The target is a homing endonuclease from Ahtivirus sagseatwo, or possibly one domain of it: MRDRDHKAEYARLTPEQKAKKIARNKLPEVIERKARWSIERESIRKQRFANNFSQVIAFFEERDNHEGCIGCGTYERLELDHINKEDKEFDPRPRMECKTMTKRQWRELDKCQLLCYDCHREKTANQNRK

The starting binder is a nanobody, numbered sequentially along its chain: QVQLQESGGGLVQAGGSLRLSCAASGISTSTYNMAWYRQTPGKQRERIAIIQSSGRTYYVDSVKGRFTISRDDAKNTMYLQMNSLIPEDTAVYYCNLFNFGSPDNEKFWGRGTQVTVSS

Predicted complex (target, then binder):
């Protein structure tokens, strides 16, 4: 739920109205309710990411015919590495908190590979020796 | 034209050993990572061992301690020493050359060699 421009609305309040709004926002029940909503929203985002990332892992394992990291098979510290940096349009990882992955996101992921942190360092070292 | 040729497969008794070789022609292996896969009928190929261009090795649990992957880039050849073989190791074994994030996306496969372990 995106609210209206709160700055403009707040500026038009009388001093009495501002004081009442500040006092209401300090009530323990309001503070607790906002904290619960923040925790709930974060939980939903984490679950969506986990669901989407597991699908992404399965996509790469089927496409590339291996388990986990393409270099060593670990599932630890997996990264989405663009095979060709020049083809990158956006970073797909932050967008995986979405409810449903779009065709555009899957097209970007198809440009990537699963590579753990350690193998990514090895890839970079090999490229620098050129 | 890149070609990979596996050799050293065959029939062996349980508890025995085999050494597989993969010779590459038309390419220098020194900058490639190399792997062995195996496949049983009706199943997808399984990657069982990796040796990176750095020499670093990785194995799946089912072969760790029994199989040893190695490479000799001067001969453009990779090896798989297979000890303490069991009937479950029966499969077609494929060698594979691959690299990370190359614009060429070069993956090369051998034709496979049959390994059969009898009880």
């Amino acid at each position: 739920m995106r609210d209206r421009d709160h700055k403009a609305e707040y500026a038009r309040l009388t001093p009495e109205q501002k004081a009442k709004k500040i006092a209401r926002n300090k009530l323990p029940e309001v503070i607790e309710r906002k904290a619960r909503w923040s925790i709930e929203r974060e939980s939903i985002r984490k679950q969506r990411f986990a669901n989407n990332f597991s699908q992404v892992i399965a996509f790469f394992e089927e496409r590339d015919n291996h388990e986990g990291c393409i270099g060593c098979g670990t599932y630890e510290r997996l990264e989405l590495d663009h095979i060709n940096k020049e083809d990158k349009e956006f970073d797909p990882r932050p967008r995986m908190e979405c409810k449903t992955m779009t065709k555009r996101q899957w097209r970007e992921l198809d440009k990537c590979q699963l590579l753990c942190y350690d193998c990514h360092r090895e890839k970079t070292a090999n490229q620098n020796r050129k | 034209q890149v070609q990979l040729q596996e050799s050293g497969g065959g029939l062996v008794q349980a508890g025995g050993s085999l050494r597989l070789s993969c010779a590459a022609s038309g390419i220098s292996t020194s900058t490639y990572n190399m792997a062995w896969y195996r496949q049983t009928p009706g199943k997808q190929r399984e990657r069982i061992a990796i040796i990176q261009s750095s020499g670093r090795t990785y194995y799946v649990d089912s072969v760790k301690g029994r199989f040893t992957i190695s490479r000799d880039d001067a001969k453009n050849t990779m090896y798989l020493q297979m000890n303490s073989l069991i009937p479950e190791d029966t499969a077609v074994y494929y060698c594979n050359l691959f690299n990370f994030g190359s614009p060429d996306n070069e993956k090369f496969w051998g034709r496979g060699t049959q390994v059969t372990v009898s009880s």

All structures and outcomes here come from computer prediction rather than measurement, so real binding may differ.

The binder's S102 and N105, both in CDR3, only graze the target's I83. Should we worry that S102E with N105L might wreck binding? No, predicted binding stays about the same, and the starting design remains the current lead. E102 still grazes I83 and L105 finds no lasting partner, suggesting that little depends on either here.

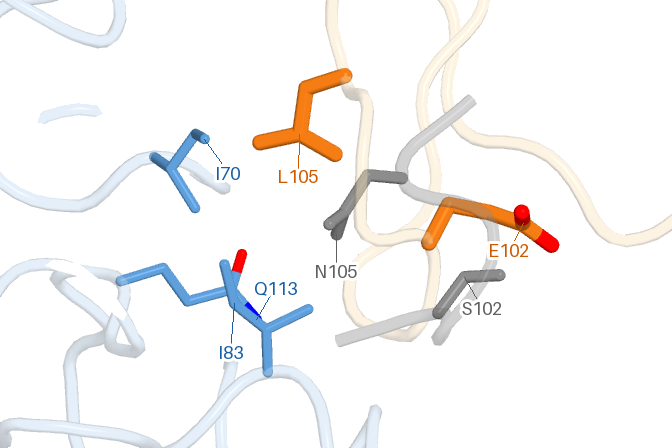
S102E and N105L near the target's I70, I83 and Q113, with old side chains gray, new ones orange and target residues blue. Each close-up shows one of several predicted models, with close polar atoms joined by dashes; the text counts only contacts that most of the models share.

In CDR2, the binder's Y58 rests on the target's C72. In CDR3, F98 brushes the target's I70 and G71, and G101 brushes I83, Q113, K123 and Q127. Would Y58R, F98M and G101D make a stronger or a weaker candidate? Weaker, the prediction says, so we drop them. No reliable bound arrangement emerges. Losing the ring against C72 may hurt, but three simultaneous mutations obscure the cause.

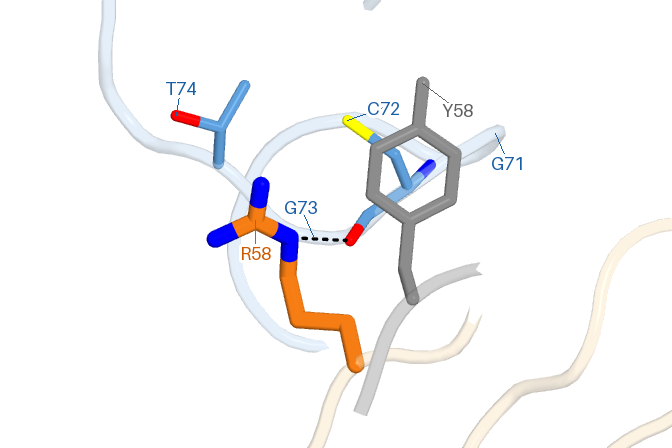
Y58R beside the target's G71, C72, G73 and T74.

The binder's Q52, in CDR2, hydrogen-bonds to the backbone of the target's G71, while G101 makes only glancing contacts. If our budget covers only improvements, does Q52Y with G101F qualify? It doesn't; predicted binding goes down. The binder's placement becomes uncertain, perhaps because one of these large rings does not fit.

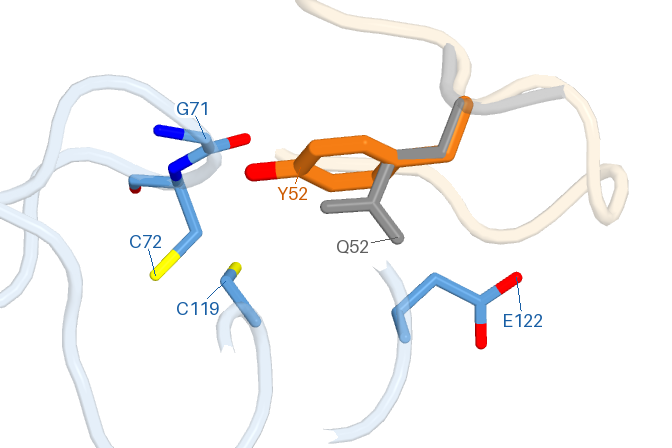
Q52Y laid onto the earlier pose, near the target's G71, C72, C119 and E122.

Also in CDR2, S53 skims the target's E122 and N126, and R56 has no stable contact. Is there reason to fear S53N with R56N? No, they are expected to enhance binding, and this becomes the current lead. N53 skims E122 and N56 still has no partner, but the binder's F100 gains a backbone hydrogen bond to the target's Q113, and its K107 gains a bond to the backbone of the target's D64. The benefit may be indirect, as the mutated residues' contacts don't explain it.

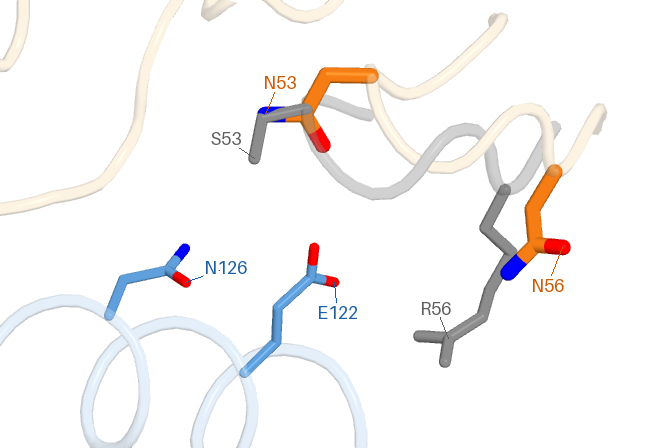
S53N and R56N near the target's E122 and N126.

In this lead, the binder's I50 (CDR2) sits against the target's C72, P103 (CDR3) grazes N84, and N105 now leans on I83. Do I50L, P103L and N105Q strengthen or weaken the candidate? They weaken predicted binding greatly, leaving no convincing complex. Leucine branches differently from isoleucine and might fit C72 poorly, though that mutation is not tested alone.

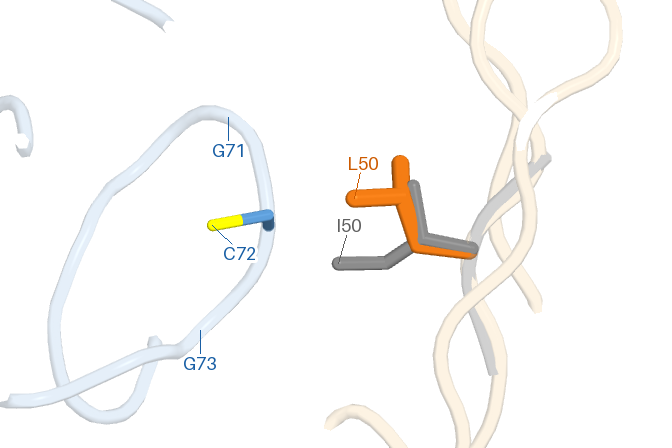
I50L laid onto the earlier pose, beside the target's G71, C72 and G73.

The binder's F100 nestles among the target's I70, G71, L115, C119 and K123. S102 now hydrogen-bonds to the target's N84 and I83 backbone, and Y58 covers C72. Do Y58F, F100Y and S102D earn a place in the budget? They don't; computed binding falls sharply. With no dependable structure, we cannot tell whether the removed hydroxyl, the added hydroxyl or the new charge matters most.

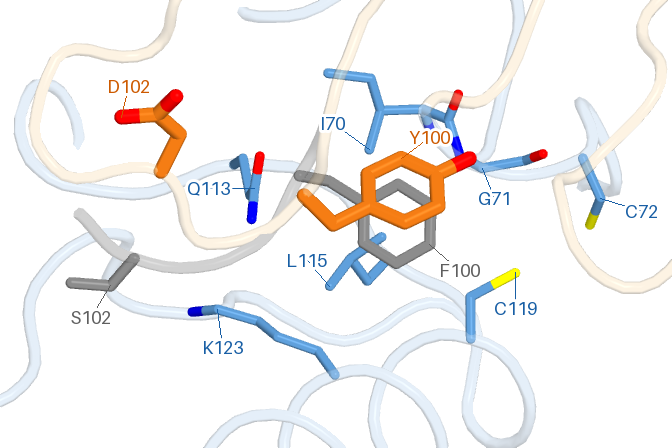
F100Y and S102D laid onto the earlier pose, near the target's I70, G71, Q113, L115 and K123.

The binder's F98 lightly touches the target's I70 and G71, and N105 lies against I83. Could F98V with N105D spoil binding? Yes, it is predicted to worsen greatly, and the binder finds no clear position. F98's ring may support the loop, or a charge may sit badly beside the nonpolar I83.

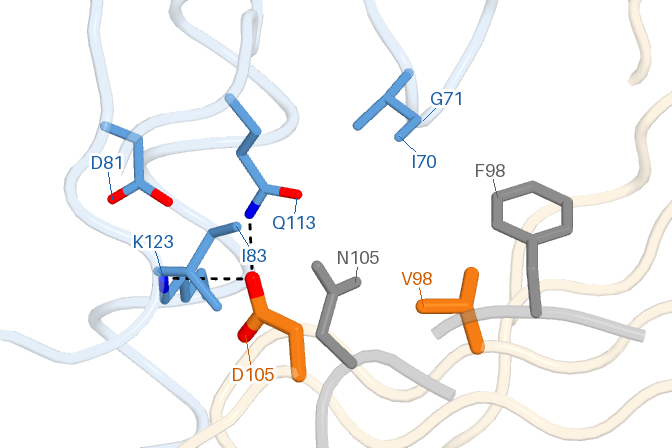
N105D and F98V near the target's I70, G71, D81 and I83.

The binder's Q52 bonds to the target's G71 backbone, and F100 fills the patch around L115. Is a variant with Q52L and F100L stronger or weaker? Much weaker, in the model, which cannot place it with confidence. Leucine offers neither glutamine's hydrogen bond nor phenylalanine's broad face, and either loss could matter.

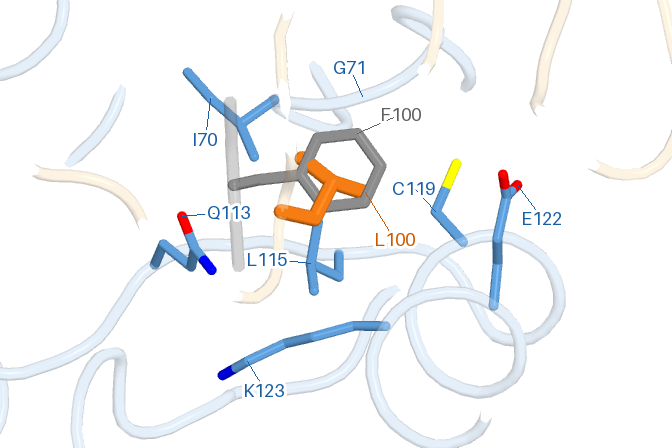
F100L among the target's I70, G71, L115, C119 and K123.

Consider F98H, F100L and N105T, at binder positions that respectively graze the target's I70 and G71, fill the L115 patch and rest on I83. Are they worth paying for? No, predicted binding drops steeply, with no trustworthy arrangement. F100L is shared with the previous step, which suggests, without proving, that this position needs a ring.

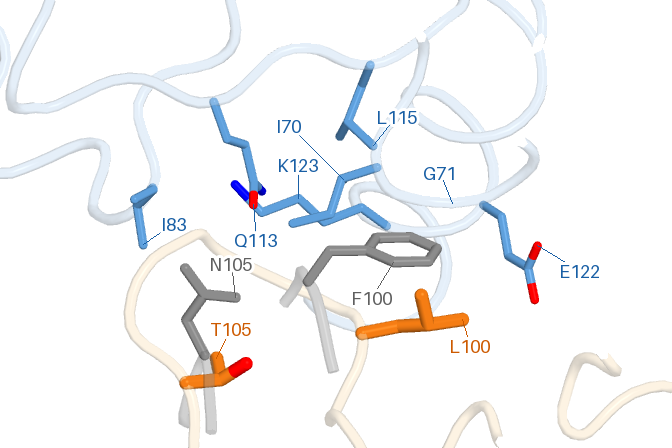
F100L and N105T laid onto the earlier pose, near the target's I70, I83, L115 and K123.

The binder's Y58 lies on the target's C72, and K107, in CDR3, bonds to the D64 backbone. Should Y58K with K107E worry us? Yes, modelled binding is far worse, and no settled complex appears. Removing the ring could cost packing, while glutamate could be repelled by the acidic D64.

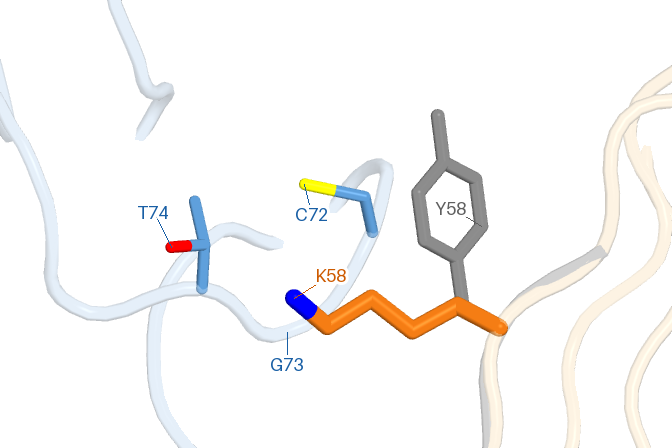
Y58K laid onto the earlier pose, beside the target's C72, G73 and T74.

Now take F98Y, F100Y and S102T, replacing the binder's light touch on the target's I70 and G71, its ring in the L115 patch and its bonds to I83 and N84. Stronger or weaker? Weaker, by prediction. Y98 packs against I70 and bonds to the I70 and G71 backbones, and Y100 keeps phenylalanine's contacts, but T102 merely grazes I83. Serine's lost bonds may contribute, or the new hydroxyls may be costly to bury.

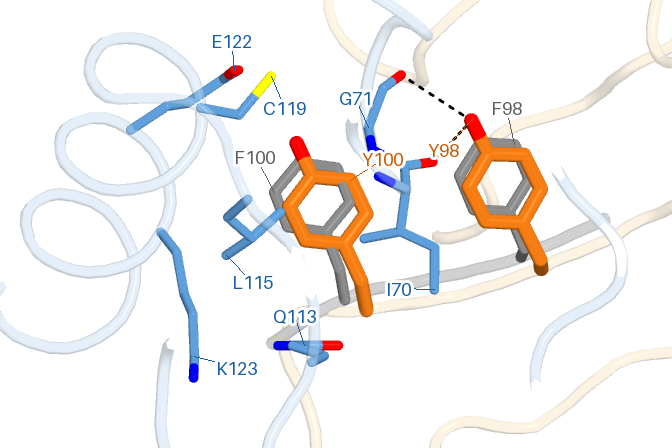
F100Y and F98Y near the target's I70, G71, L115, C119 and K123.

The binder's S102 bonds to the target's I83 and N84, N105 rests on I83, and K107 bonds to D64. Do S102N, N105S and K107R qualify as an improvement? They don't; predicted binding is flat, so the lead stays. R107 keeps the D64 backbone bond, but N102 only brushes I83, S105 loses contact, and F100 loses its bond to the target's Q113. These contacts seem dispensable, so serine's bonds alone probably don't explain the previous step.

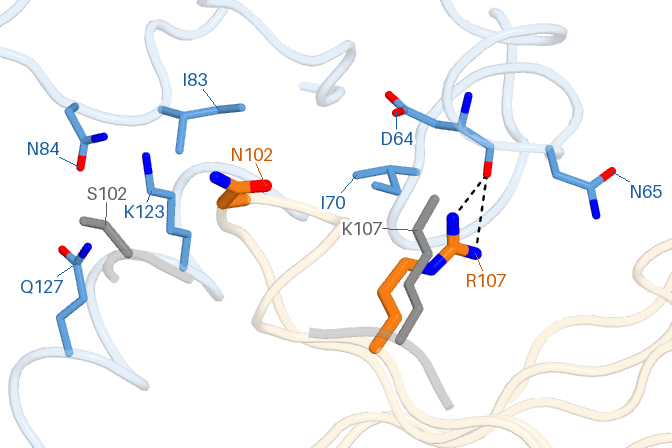
K107R and S102N near the target's D64, N65, I83 and N84.

The binder's Q52 bonds to the target's G71, and P103 just reaches N84. Might Q52R with P103R ruin binding? No, they seem to leave predicted binding alone, and are not kept. R52 packs against G71 and forms a salt bridge with the target's E122, while R103 has no steady partner. The loss of Q52's bond, and of K107's to D64, may offset the gain.

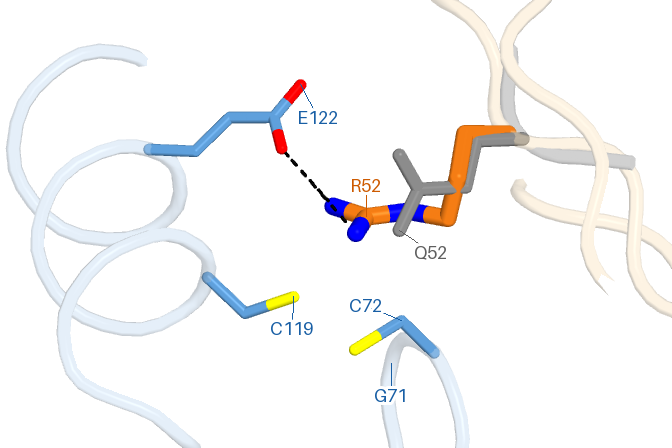
Q52R near the target's G71, C72, C119 and E122.

Along CDR3, F100 fills the target's L115 patch, G101 grazes K123, and S102 bonds to I83 and N84. Would F100V, G101V and S102G give a stronger or a weaker candidate? A far weaker one, computationally, with no credible placement. Valine is probably too small for the patch, and moving the glycine may reshape the loop.

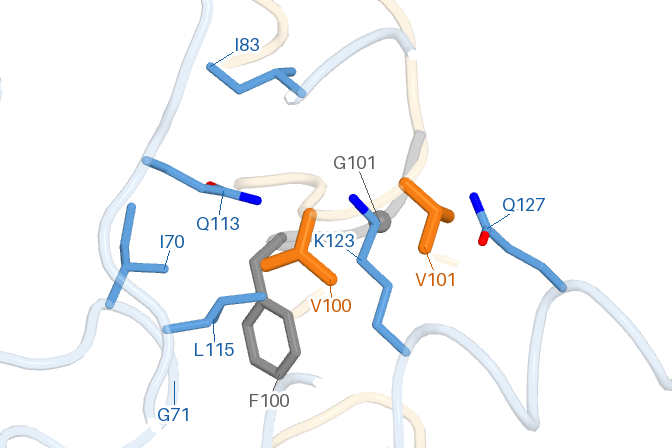
F100V and G101V near the target's I70, G71, I83, L115 and K123.

With the binder's F100 in that patch and P103 skimming the target's N84, does F100W with P103R merit the expense? It does; predicted binding goes up, making this the current lead. W100 packs against G71, L115, C119 and K123. R103 forms a salt bridge and a backbone bond with the target's D110, despite the like-charged R63 nearby. The binder's G101 takes over the backbone bond to Q113, and N105 leaves I83. The broader ring may help, but so may the salt bridge.

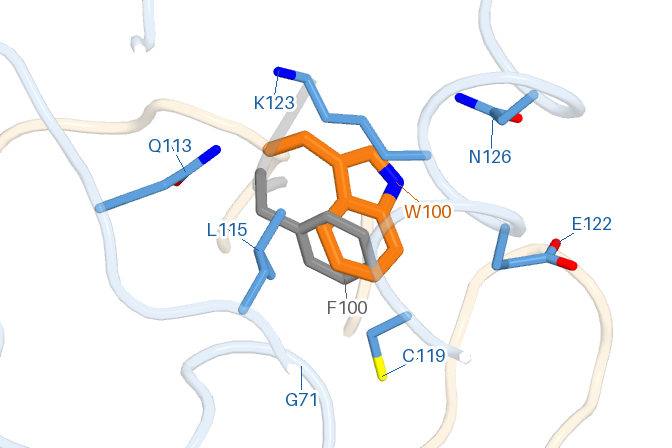
F100W among the target's G71, L115, C119, E122 and K123.

Here the binder's Y58 rests on the target's C72, F98 packs against I70, and S102 grazes Q113. Should we be nervous about Y58W, F98W and S102F? Yes, binding is expected to worsen greatly. The model finds no firm arrangement, possibly because three enlarged side chains crowd the interface.

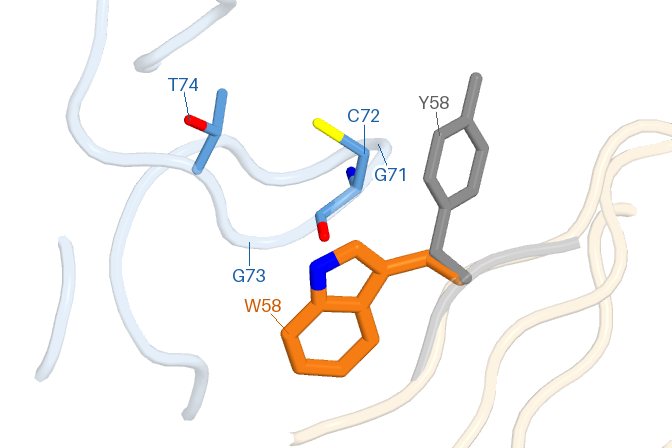
Y58W laid onto the earlier pose, beside the target's G71, C72, G73 and T74.

The binder's Q52 still bonds to the target's G71, N99 in CDR3 has no lasting contact, and G101's backbone bonds to Q113. Are Q52H, N99G and G101D a stronger or a weaker proposition? Stronger, the model suggests, and they are kept. H52 retains the G71 bond, adds one to the target's E122 and packs against both, while G99 brushes I70 and D101 rests on I83. The binder's N56, W100 and S102 gain bonds to E122, Q113 and D64 respectively, though its Y37 loses a bond to N65 and F98 stops packing on I70. Histidine's polar ring plausibly suits this spot, and glycine may let the loop resettle. G101D also appeared in a weaker variant, so its value may depend on context.

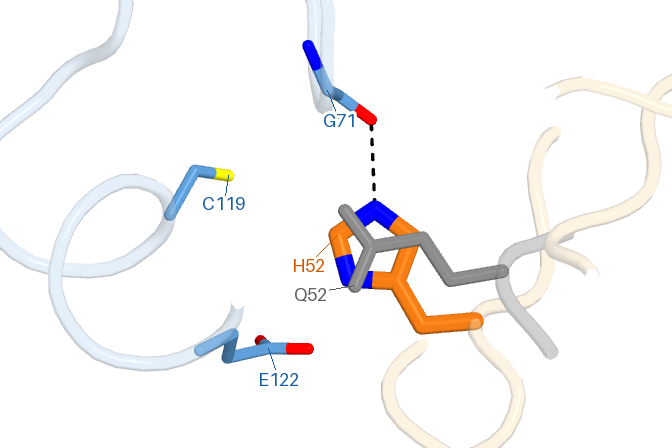
Q52H near the target's G71, C119 and E122.

The best design overall carries Q52H, S53N, R56N, N99G, F100W, G101D and P103R. It is predicted to bind far better than the start, with moderate confidence in its interface: QVQLQESGGGLVQAGGSLRLSCAASGISTSTYNMAWYRQTPGKQRERIAIIHNSGNTYYVDSVKGRFTISRDDAKNTMYLQMNSLIPEDTAVYYCNLFGWDSRDNEKFWGRGTQVTVSS

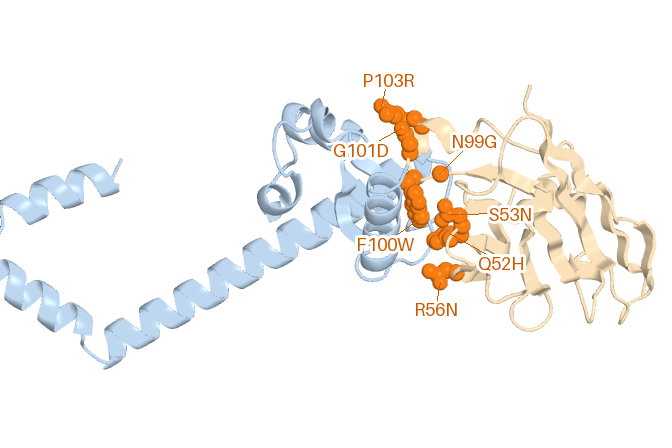
The final complex, with the target pale blue, the binder pale orange and side chains that differ from the start as orange spheres.

The predictions favor a large aromatic residue at binder position 100, where tryptophan ends up against the target's G71, L115, C119, E122, K123 and N126. They favor hydrogen-bonding side chains at 52, 54 and 56 around the target's E122, with H52 also reaching G71. The binder's framework R47 holds the target's C69 and I70 backbones, and I50 and Y58 cover C72. In CDR3, D101 and R103 finally rest on the target's I83, while the small, polar S102 bonds to D64 and Q113.

They disfavor leucine or valine at binder position 100, replacing I50, Y58 or F98, and an acid at 107. Each of those changes came with other mutations, so these cautions remain inferences.